Designing a nanobody against a DUF6907 protein from Nocardioides

A surface crowded with carboxylates is a demanding one to bind, because each charge that is stripped of water needs a new partner. The site considered here, on a DUF6907 domain-containing protein from Nocardioides sp., combined acidic loops with strands bearing further glutamates. Scattered arginines and a few nonpolar side chains complicated the pattern.

The target sequence, possibly a single domain of the protein, was: MNAPSHPGLGSDDACPPWCRRDHTAGDHPEDRHHQSSAHLVAMVTGRPTLDPDDQAQPVSAVIRLVRRLGSETTWLELLSEEGPEVRLVVTTESARRLLLDVQRLLTTAET

The starting binder, a nanobody (VHH) of 113 residues, was: EVQLVESGGGVVQPGGSLRLSCVASRITVSRLTMAWYRQTPGNQRDWLATIKRSGTTYYADSVKGRFTVSRDNAKNTVYLQMNSLRPEDTALYYCRDISFNYWGQGTLVTVSS

Here is the predicted structure of the unmutated complex.
């Protein structure tokens, strides 16, 4: 069985299937949220048009789903852990639209 | 790898003070919600204090007015200043990154006469 029961989680706010966060009764309500497993993404970031040094920098980032307790909205978070700050927080609906548009654009780069 | 390392625990008499430190590596505390918890044997971890990215802080009723959470972004460090310590504050104290959900290994505080 999990750690102590989830008294702050009523039947209407049960964990979604993707939640891997332990919900203890001791947490402050504003610190409670549902959170998926982390998916690590290695990236290279830079500012090729804004930085005359044109130095690429490695970034380790995490992609995960989050949802505030009591909310119906699920968000996709992409946050860098170390290195330059990379931060994208969008609804899952926006993430799906972004995925399609990024795929289309990358196809253009191959031609 | 991400690490949170607590230090500053020790033995202190009732009414005394201690300052705990949590030094982070491979994450940047100024971007994150950070918190302190404590645990006594046979019990779950109890939340004590939180500092948000914005600098907003909030505290459990049991420590409000006695404990202060703060951070030093240049040192990538979060602090817990503990004043007016009581025997019931004896516990293992943990730093936690709420945002990525990392925990430190804890530092022991013993308050005894």

All structures and effects described here were computed, by comparing predicted interfaces, and none was measured. Residues are numbered sequentially along each chain, without an antibody numbering scheme. Every mutation was made in the binder, and each candidate was built from and compared with the running best, initially the starting design.

Candidate 1. The mutation S30L placed a larger, nonpolar side chain in CDR1, where Ser30 had made no consistent contact with the target. The candidate was predicted to bind much more weakly and was set aside. No reliable bound arrangement emerged, and since the serine had no partner to lose, the contacts did not explain the result.

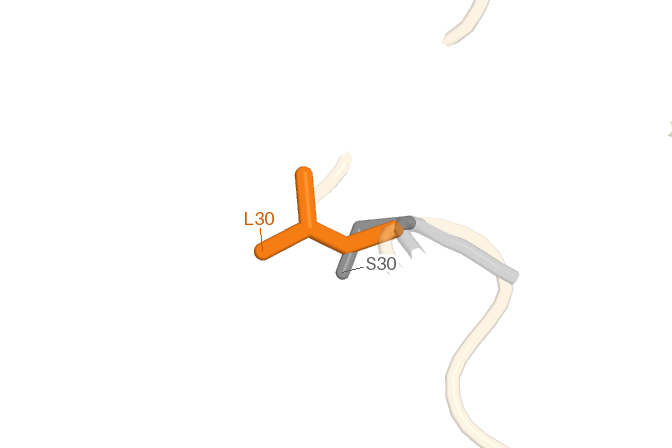
Close-up of S30L, with the old side chain in gray and the new one in orange; target residues, blue in these views, are too distant to be drawn here. In every panel, a dashed line is a polar contact in that particular model; the text follows the consensus of the predictions, so the two can differ.

Candidate 2. F100D exchanged an aromatic ring in CDR3 for a carboxylate. Phe100 had rested against the target's Val62, Leu79 and Glu81, with a backbone hydrogen bond to its Arg64. Weaker binding was predicted, and the starting design remained the running best. Asp100 formed a salt bridge with Arg64, and the binder's Tyr37 and Trp103 reached the target's Ala25, but binder residues Arg53 and Tyr102 lost their bonds to Glu85 and Glu81, respectively. In this setting, the new ion pair probably could not repay the uncovering of the nonpolar patch.

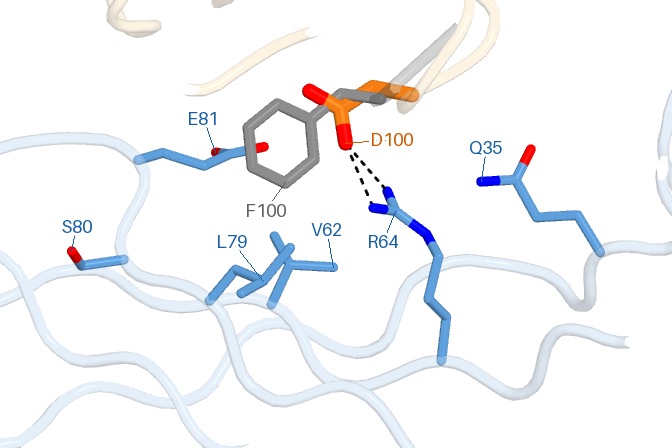
Close-up of F100D with the target's Val62, Arg64, Leu79 and Glu81.

Candidate 3. In CDR2, T50Y replaced a threonine that had hydrogen-bonded to the target's Asp31. The mutation was predicted to be severely damaging and was dropped. The binder could not be placed with confidence. Although tyrosine retains a hydroxyl, it holds it at the end of a rigid ring that may have been too large for this spot.

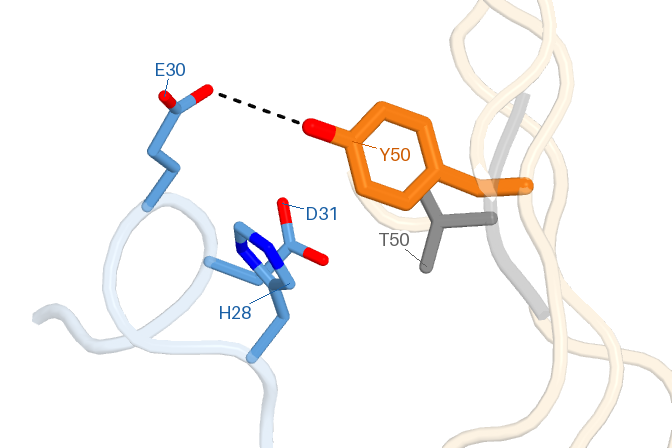
Close-up of T50Y with the target's His28, Glu30 and Asp31.

Candidate 4. R96N removed a positive charge from CDR3. Arg96 had formed a salt bridge with the target's Asp27 while lying close to the like charge of its Arg21. This candidate was predicted to bind far more weakly, so the arginine stayed. No dependable complex was obtained, but the result suggested that the salt bridge was worth more than relief from the nearby repulsion.

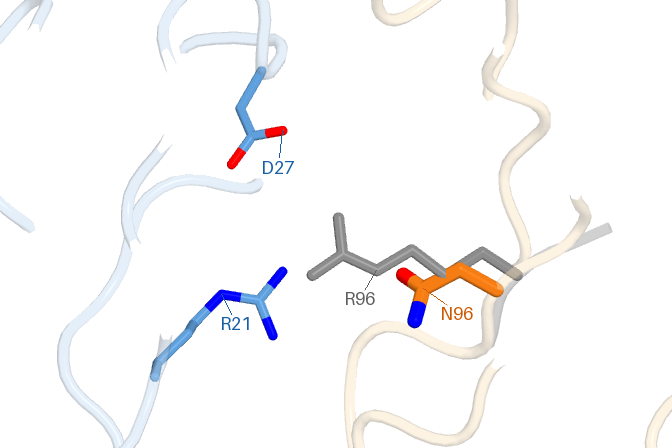
Close-up of R96N with the target's Arg21 and Asp27.

Candidate 5. T33K introduced a long, basic side chain into CDR1, where Thr33 had only grazed the target's Asp31. The candidate was predicted to bind more tightly and became the running best. Lys33 formed a salt bridge with Asp31 and a hydrogen bond to the backbone of the target's Glu30, although the binder's Lys52 lost its salt bridge with that glutamate. Lysine apparently had both the reach and the charge to engage an acidic loop that threonine had left largely unused.

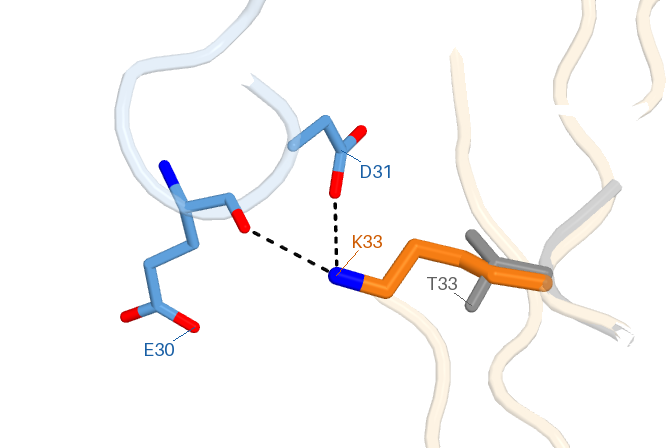
Close-up of T33K with the target's Glu30 and Asp31.

Candidate 6. R96E reversed the charge of the CDR3 arginine that paired with the target's Asp27 and sat near its Arg21. The reversal was predicted to be highly damaging and was not kept. Glu96 did form a salt bridge with Arg21, and the binder's Lys52 regained Glu30, but the bridge to Asp27 disappeared, as did a backbone hydrogen bond from the binder's Ile98 to Arg21. Together with the asparagine result, this implied that Asp27 was the more valuable partner for this position.

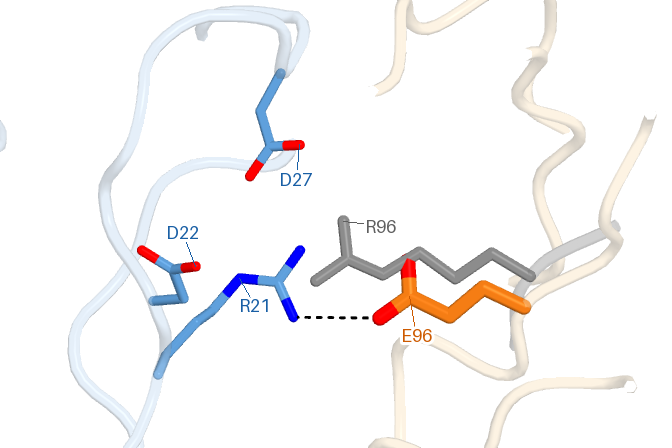
Close-up of R96E with the target's Arg21, Asp22 and Asp27.

Candidate 7. S99I put a branched, nonpolar residue into CDR3, in place of a serine whose backbone had hydrogen-bonded to the target's Gln35. It was predicted to be advantageous and joined T33K in the running best. The backbone of Ile99 bonded to the target's Arg64 instead. Elsewhere, the binder's Thr28 gained a backbone-to-backbone hydrogen bond with Glu81, and its Arg53 was no longer near the like charge of the target's Arg87. Because the new bonds involved main-chain atoms, the benefit may have come from how isoleucine positioned the loop.

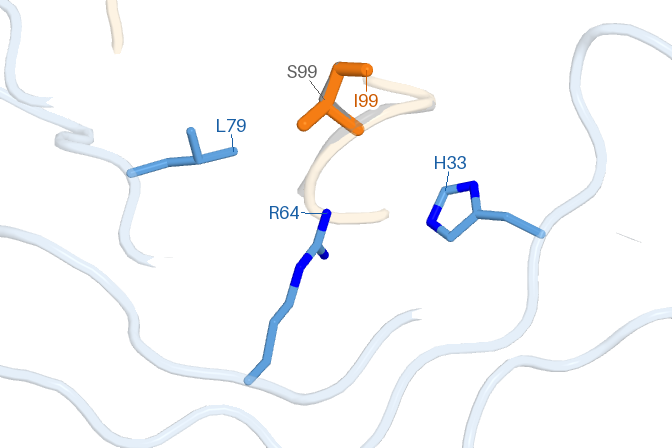
Close-up of S99I with the target's His33, Arg64 and Leu79.

Candidate 8. R53K substituted one basic residue for another in CDR2, where Arg53 had formed a salt bridge with the target's Glu85. The mutation was predicted to be tolerated, with essentially no change in binding, and the running best kept its arginine. Lys53 preserved the bridge, while the binder's Arg96 added a salt bridge and a hydrogen bond to the target's Asp22. In this pose, either positive side chain seemed to serve.

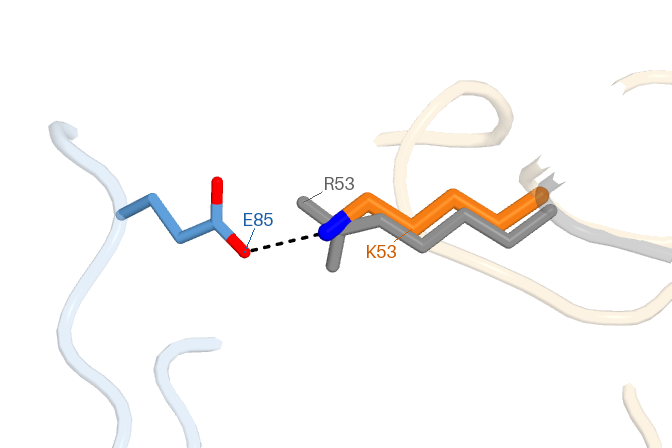
Close-up of R53K with the target's Glu85.

Candidate 9. R53H/Y58R/F100S altered CDR2 and CDR3 together. Arg53 had paired with the target's Glu85, Tyr58 had lain against His28 and Asp31 and hydrogen-bonded to the latter, and Phe100 had covered Val62, Leu79 and Glu81. Much weaker binding was predicted, and all three mutations were discarded. The complex could not be modelled reliably. Losing a dependable charge and two aromatic rings at once was a plausible cause, but no single mutation could be blamed.

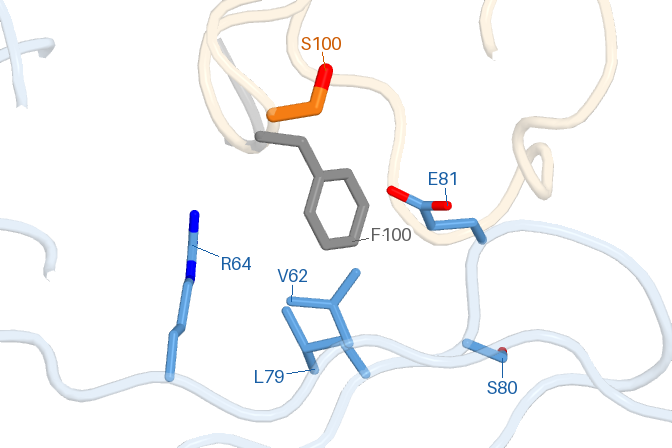
Close-up of F100S, with the variant laid onto the earlier pose near the target's Val62, Leu79 and Glu81.

Candidate 10. I99F enlarged the CDR3 residue whose backbone had bonded to the target's Arg64. The candidate was predicted to bind far more weakly, and isoleucine was retained. Phe99 was nonetheless well connected, with backbone hydrogen bonds to the target's Gln35 and Arg64 and packing against Arg64, Leu79 and Pro84. Other polar contacts appeared too, but the binder's Arg26, Ile27 and Thr28 lost interactions with the target's Glu81 and Glu82. The ring may have fitted locally at the expense of CDR1.

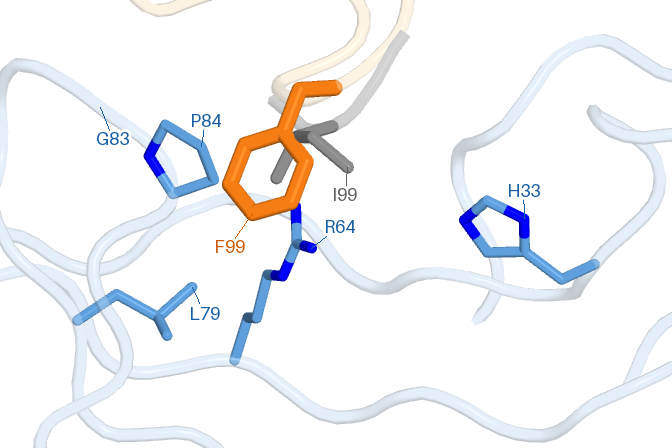
Close-up of I99F with the target's Arg64, Leu79 and Pro84.

Candidate 11. Y58S/R96Y/F100Y changed the CDR2 tyrosine that met the target's His28 and Asp31, the CDR3 arginine paired with Asp27, and the phenylalanine over Val62, Leu79 and Glu81. The combination was predicted to be very damaging and was abandoned. The binder adopted a different pose: Ser58 hydrogen-bonded to the target's Glu82, Tyr96 brushed Leu79, Ser80 and Arg87, and Tyr100 bonded to Arg21 and Asp27 while resting on His33. Too few of the original anchors may have remained to hold the former orientation, though the three effects could not be separated.

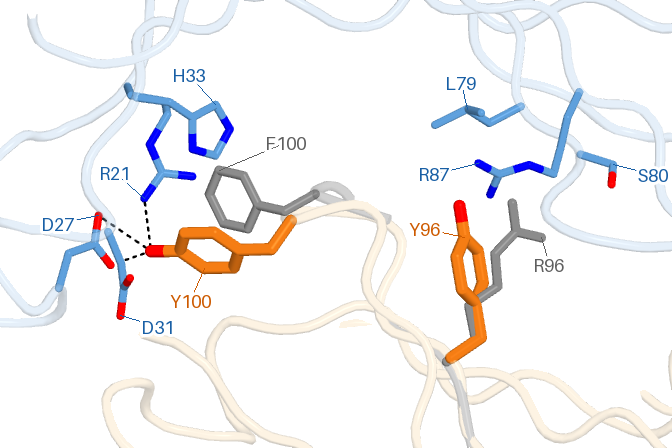
Close-up of R96Y and F100Y, with the old binder laid onto the new pose near the target's Arg21, Asp27, His33 and Leu79.

Candidate 12. R26K/K33E/Y102M involved CDR1 and CDR3. Arg26 had formed a salt bridge with the target's Glu82, Lys33 had engaged Glu30 and Asp31, and Tyr102 had packed against and hydrogen-bonded to Glu81. The candidate was predicted to bind much more weakly and went no further. No trustworthy pose was found. Repulsion between the binder's new Glu33 and the acidic loop was a reasonable suspect, but that mutation was never tested alone.

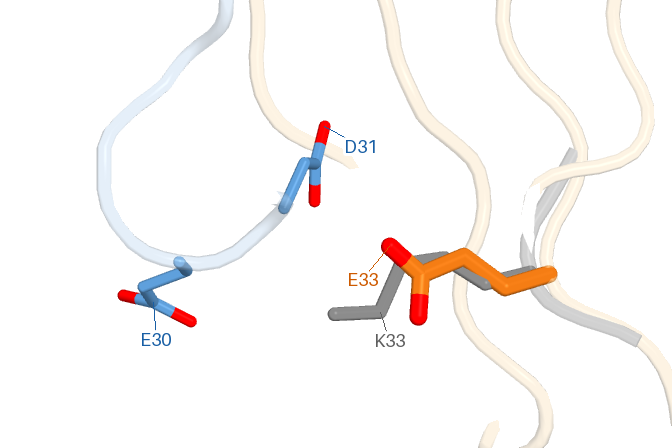
Close-up of K33E, with the variant laid onto the earlier pose beside the target's Glu30 and Asp31.

Candidate 13. R31G removed a CDR1 side chain altogether. Arg31 had hydrogen-bonded to the target's Ser80 and the backbone of Gly83, and had lain against Glu85. The loss was predicted to be strongly damaging, leaving the running best unchanged. The pose shifted, and Gly31 made only slight contact with the target's Glu81. CDR3 gained hydrogen bonds to Asp22 and Gln35, but binder residues 26 to 28 lost interactions with Glu81 and Glu82. The arginine had probably steadied CDR1 against this acidic edge.

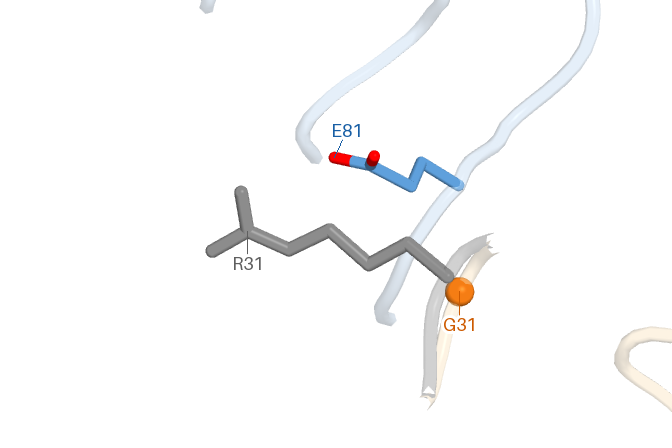
Close-up of R31G, with the old binder laid onto the new pose near the target's Glu81.

Candidate 14. F100L substituted a smaller nonpolar residue for the CDR3 ring that spanned the target's Val62, Leu79 and Glu81. Far weaker binding was predicted, and the mutation was not adopted. Leu100 reached only Val62, and the binder's Tyr58 lost its packing against the target's Asp31. Nonpolar character alone seemed insufficient in this pose, where the breadth of the ring had covered the patch.

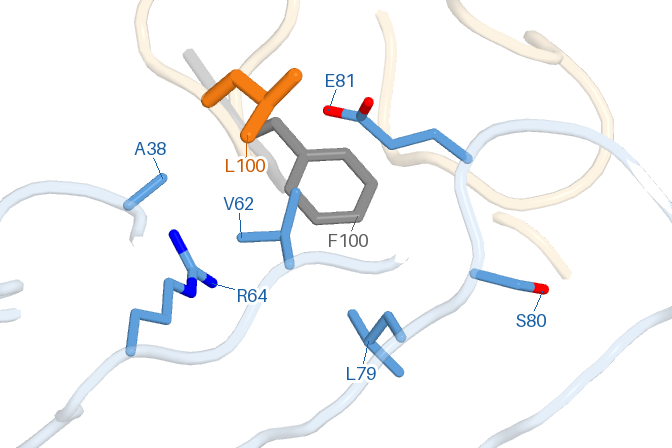
Close-up of F100L with the target's Val62, Leu79 and Glu81.

Candidate 15. S30L/F100D/N101D combined one CDR1 mutation with two in CDR3. Ser30 had lacked a steady partner, Phe100 had covered the target's Val62, Leu79 and Glu81, and Asn101 had rested against its Arg21. This candidate was predicted to bind more tightly and became the running best. In a shifted pose, Leu30 just reached Glu81, Asp100 packed against the target's Ala38 and hydrogen-bonded to its backbone, and Asp101 stayed against Arg21 while bonding to the backbone of Asp22. Binder residues 26 to 28 gave up interactions with Glu81 and Glu82, but the binder's Arg31 and Lys33 gained salt bridges with Glu82 and Glu30, respectively. Its Leu32 now lay against all three residues that Phe100 had covered, which may have made the ring dispensable. S30L and F100D had each been predicted to be damaging in the starting design, so their effects appeared to depend on context, and none of the three mutations could be credited individually.

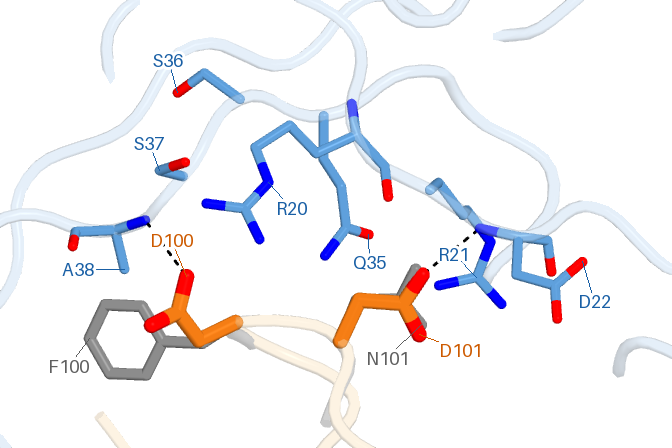
Close-up of F100D and N101D, with the old binder laid onto the new pose near the target's Arg21, Asp22 and Ala38.

Candidate 16. Y58T/D100N/D101G shortened a CDR2 residue and removed two negative charges from CDR3. Tyr58 had been lying against the target's His28 and hydrogen-bonding to Glu30, Asp100 had engaged Ala38, and Asp101 had contacted Arg21 and Asp22. The set was predicted to be severely damaging and was not carried forward. Without a credible complex to inspect, the loss could have arisen in either loop or in both.

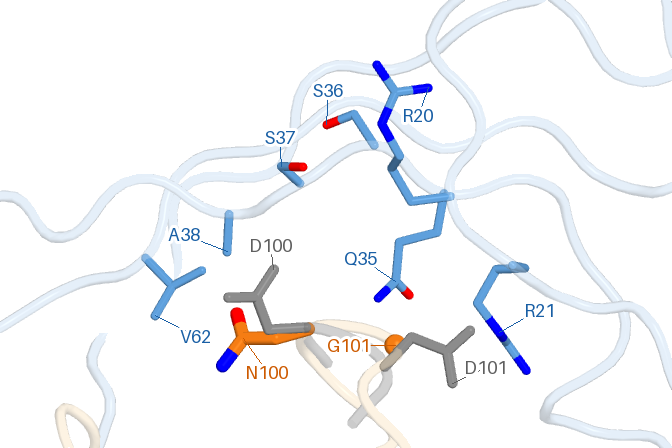
Close-up of D100N and D101G with the target's Arg20, Arg21 and Ala38.

Candidate 17. L32F/Y58T/D101F changed one residue in each CDR. Leu32 had covered the target's Val62, Leu79 and Glu81, Tyr58 had met His28 and Glu30, and Asp101 had touched Arg21 and Asp22. The candidate was predicted to bind much more weakly, and the running best stood. Its placement on the target was again uncertain. The new rings may have crowded the interface, but this candidate and the previous one both also lost Tyr58 and Asp101, so the cause remained unresolved.

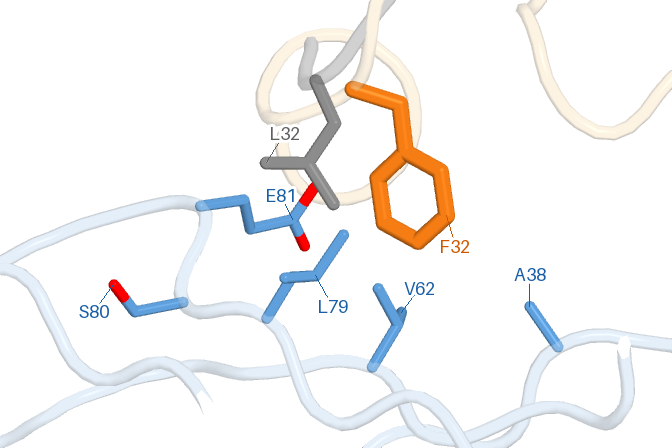
Close-up of L32F, with the variant laid onto the earlier pose near the target's Val62, Leu79 and Glu81.

The best design overall was candidate 15, carrying S30L/T33K/S99I/F100D/N101D. It had a confidently modelled interface and was predicted to bind far more tightly than the starting design.

Its sequence was: EVQLVESGGGVVQPGGSLRLSCVASRITVLRLKMAWYRQTPGNQRDWLATIKRSGTTYYADSVKGRFTVSRDNAKNTVYLQMNSLRPEDTALYYCRDIIDDYWGQGTLVTVSS

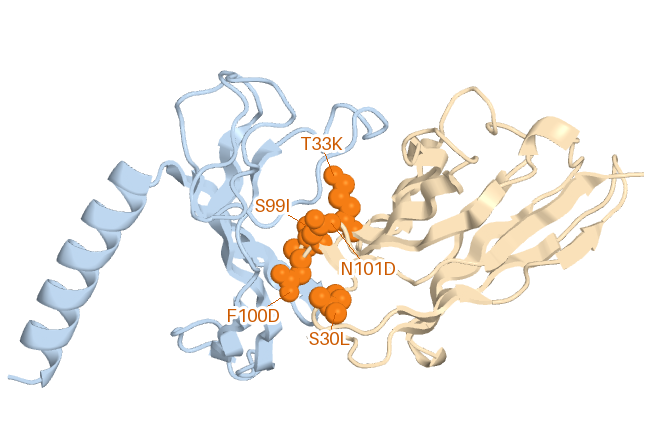
The whole final complex, with the target in pale blue, the binder in pale orange and side chains that differ from the start as orange spheres.

The predictions favored a binder that met this target's carboxylates with long, positive side chains. In the final design, the binder's Lys33 paired with the target's Glu30 and Asp31, Lys52 with Glu30, Arg96 with Asp27, and Arg31 with Glu82. Single mutations supported the basic residues at binder positions 31, 33 and 96, while position 53 accepted lysine or arginine in the earlier pose. The binder's aromatic Tyr37, Trp47 and Tyr58 lined the target loop from Asp27 to Glu30, although none was tested alone.

The predictions also favored nonpolar cover for the target's Val62 and Leu79, supplied first by the binder's Phe100 and finally by its Leu32. Isoleucine suited binder position 99, whose backbone bonded to the target's Gln35 and Arg64. Aspartates at binder positions 100 and 101, facing target backbone at Ala38 and Asp22, were favored as part of the combination that shifted the pose. The changes to avoid, by these predictions, were removing the arginine at binder position 31 or 96, placing an aromatic ring at 50 or 99, and exposing the nonpolar patch without another residue to cover it.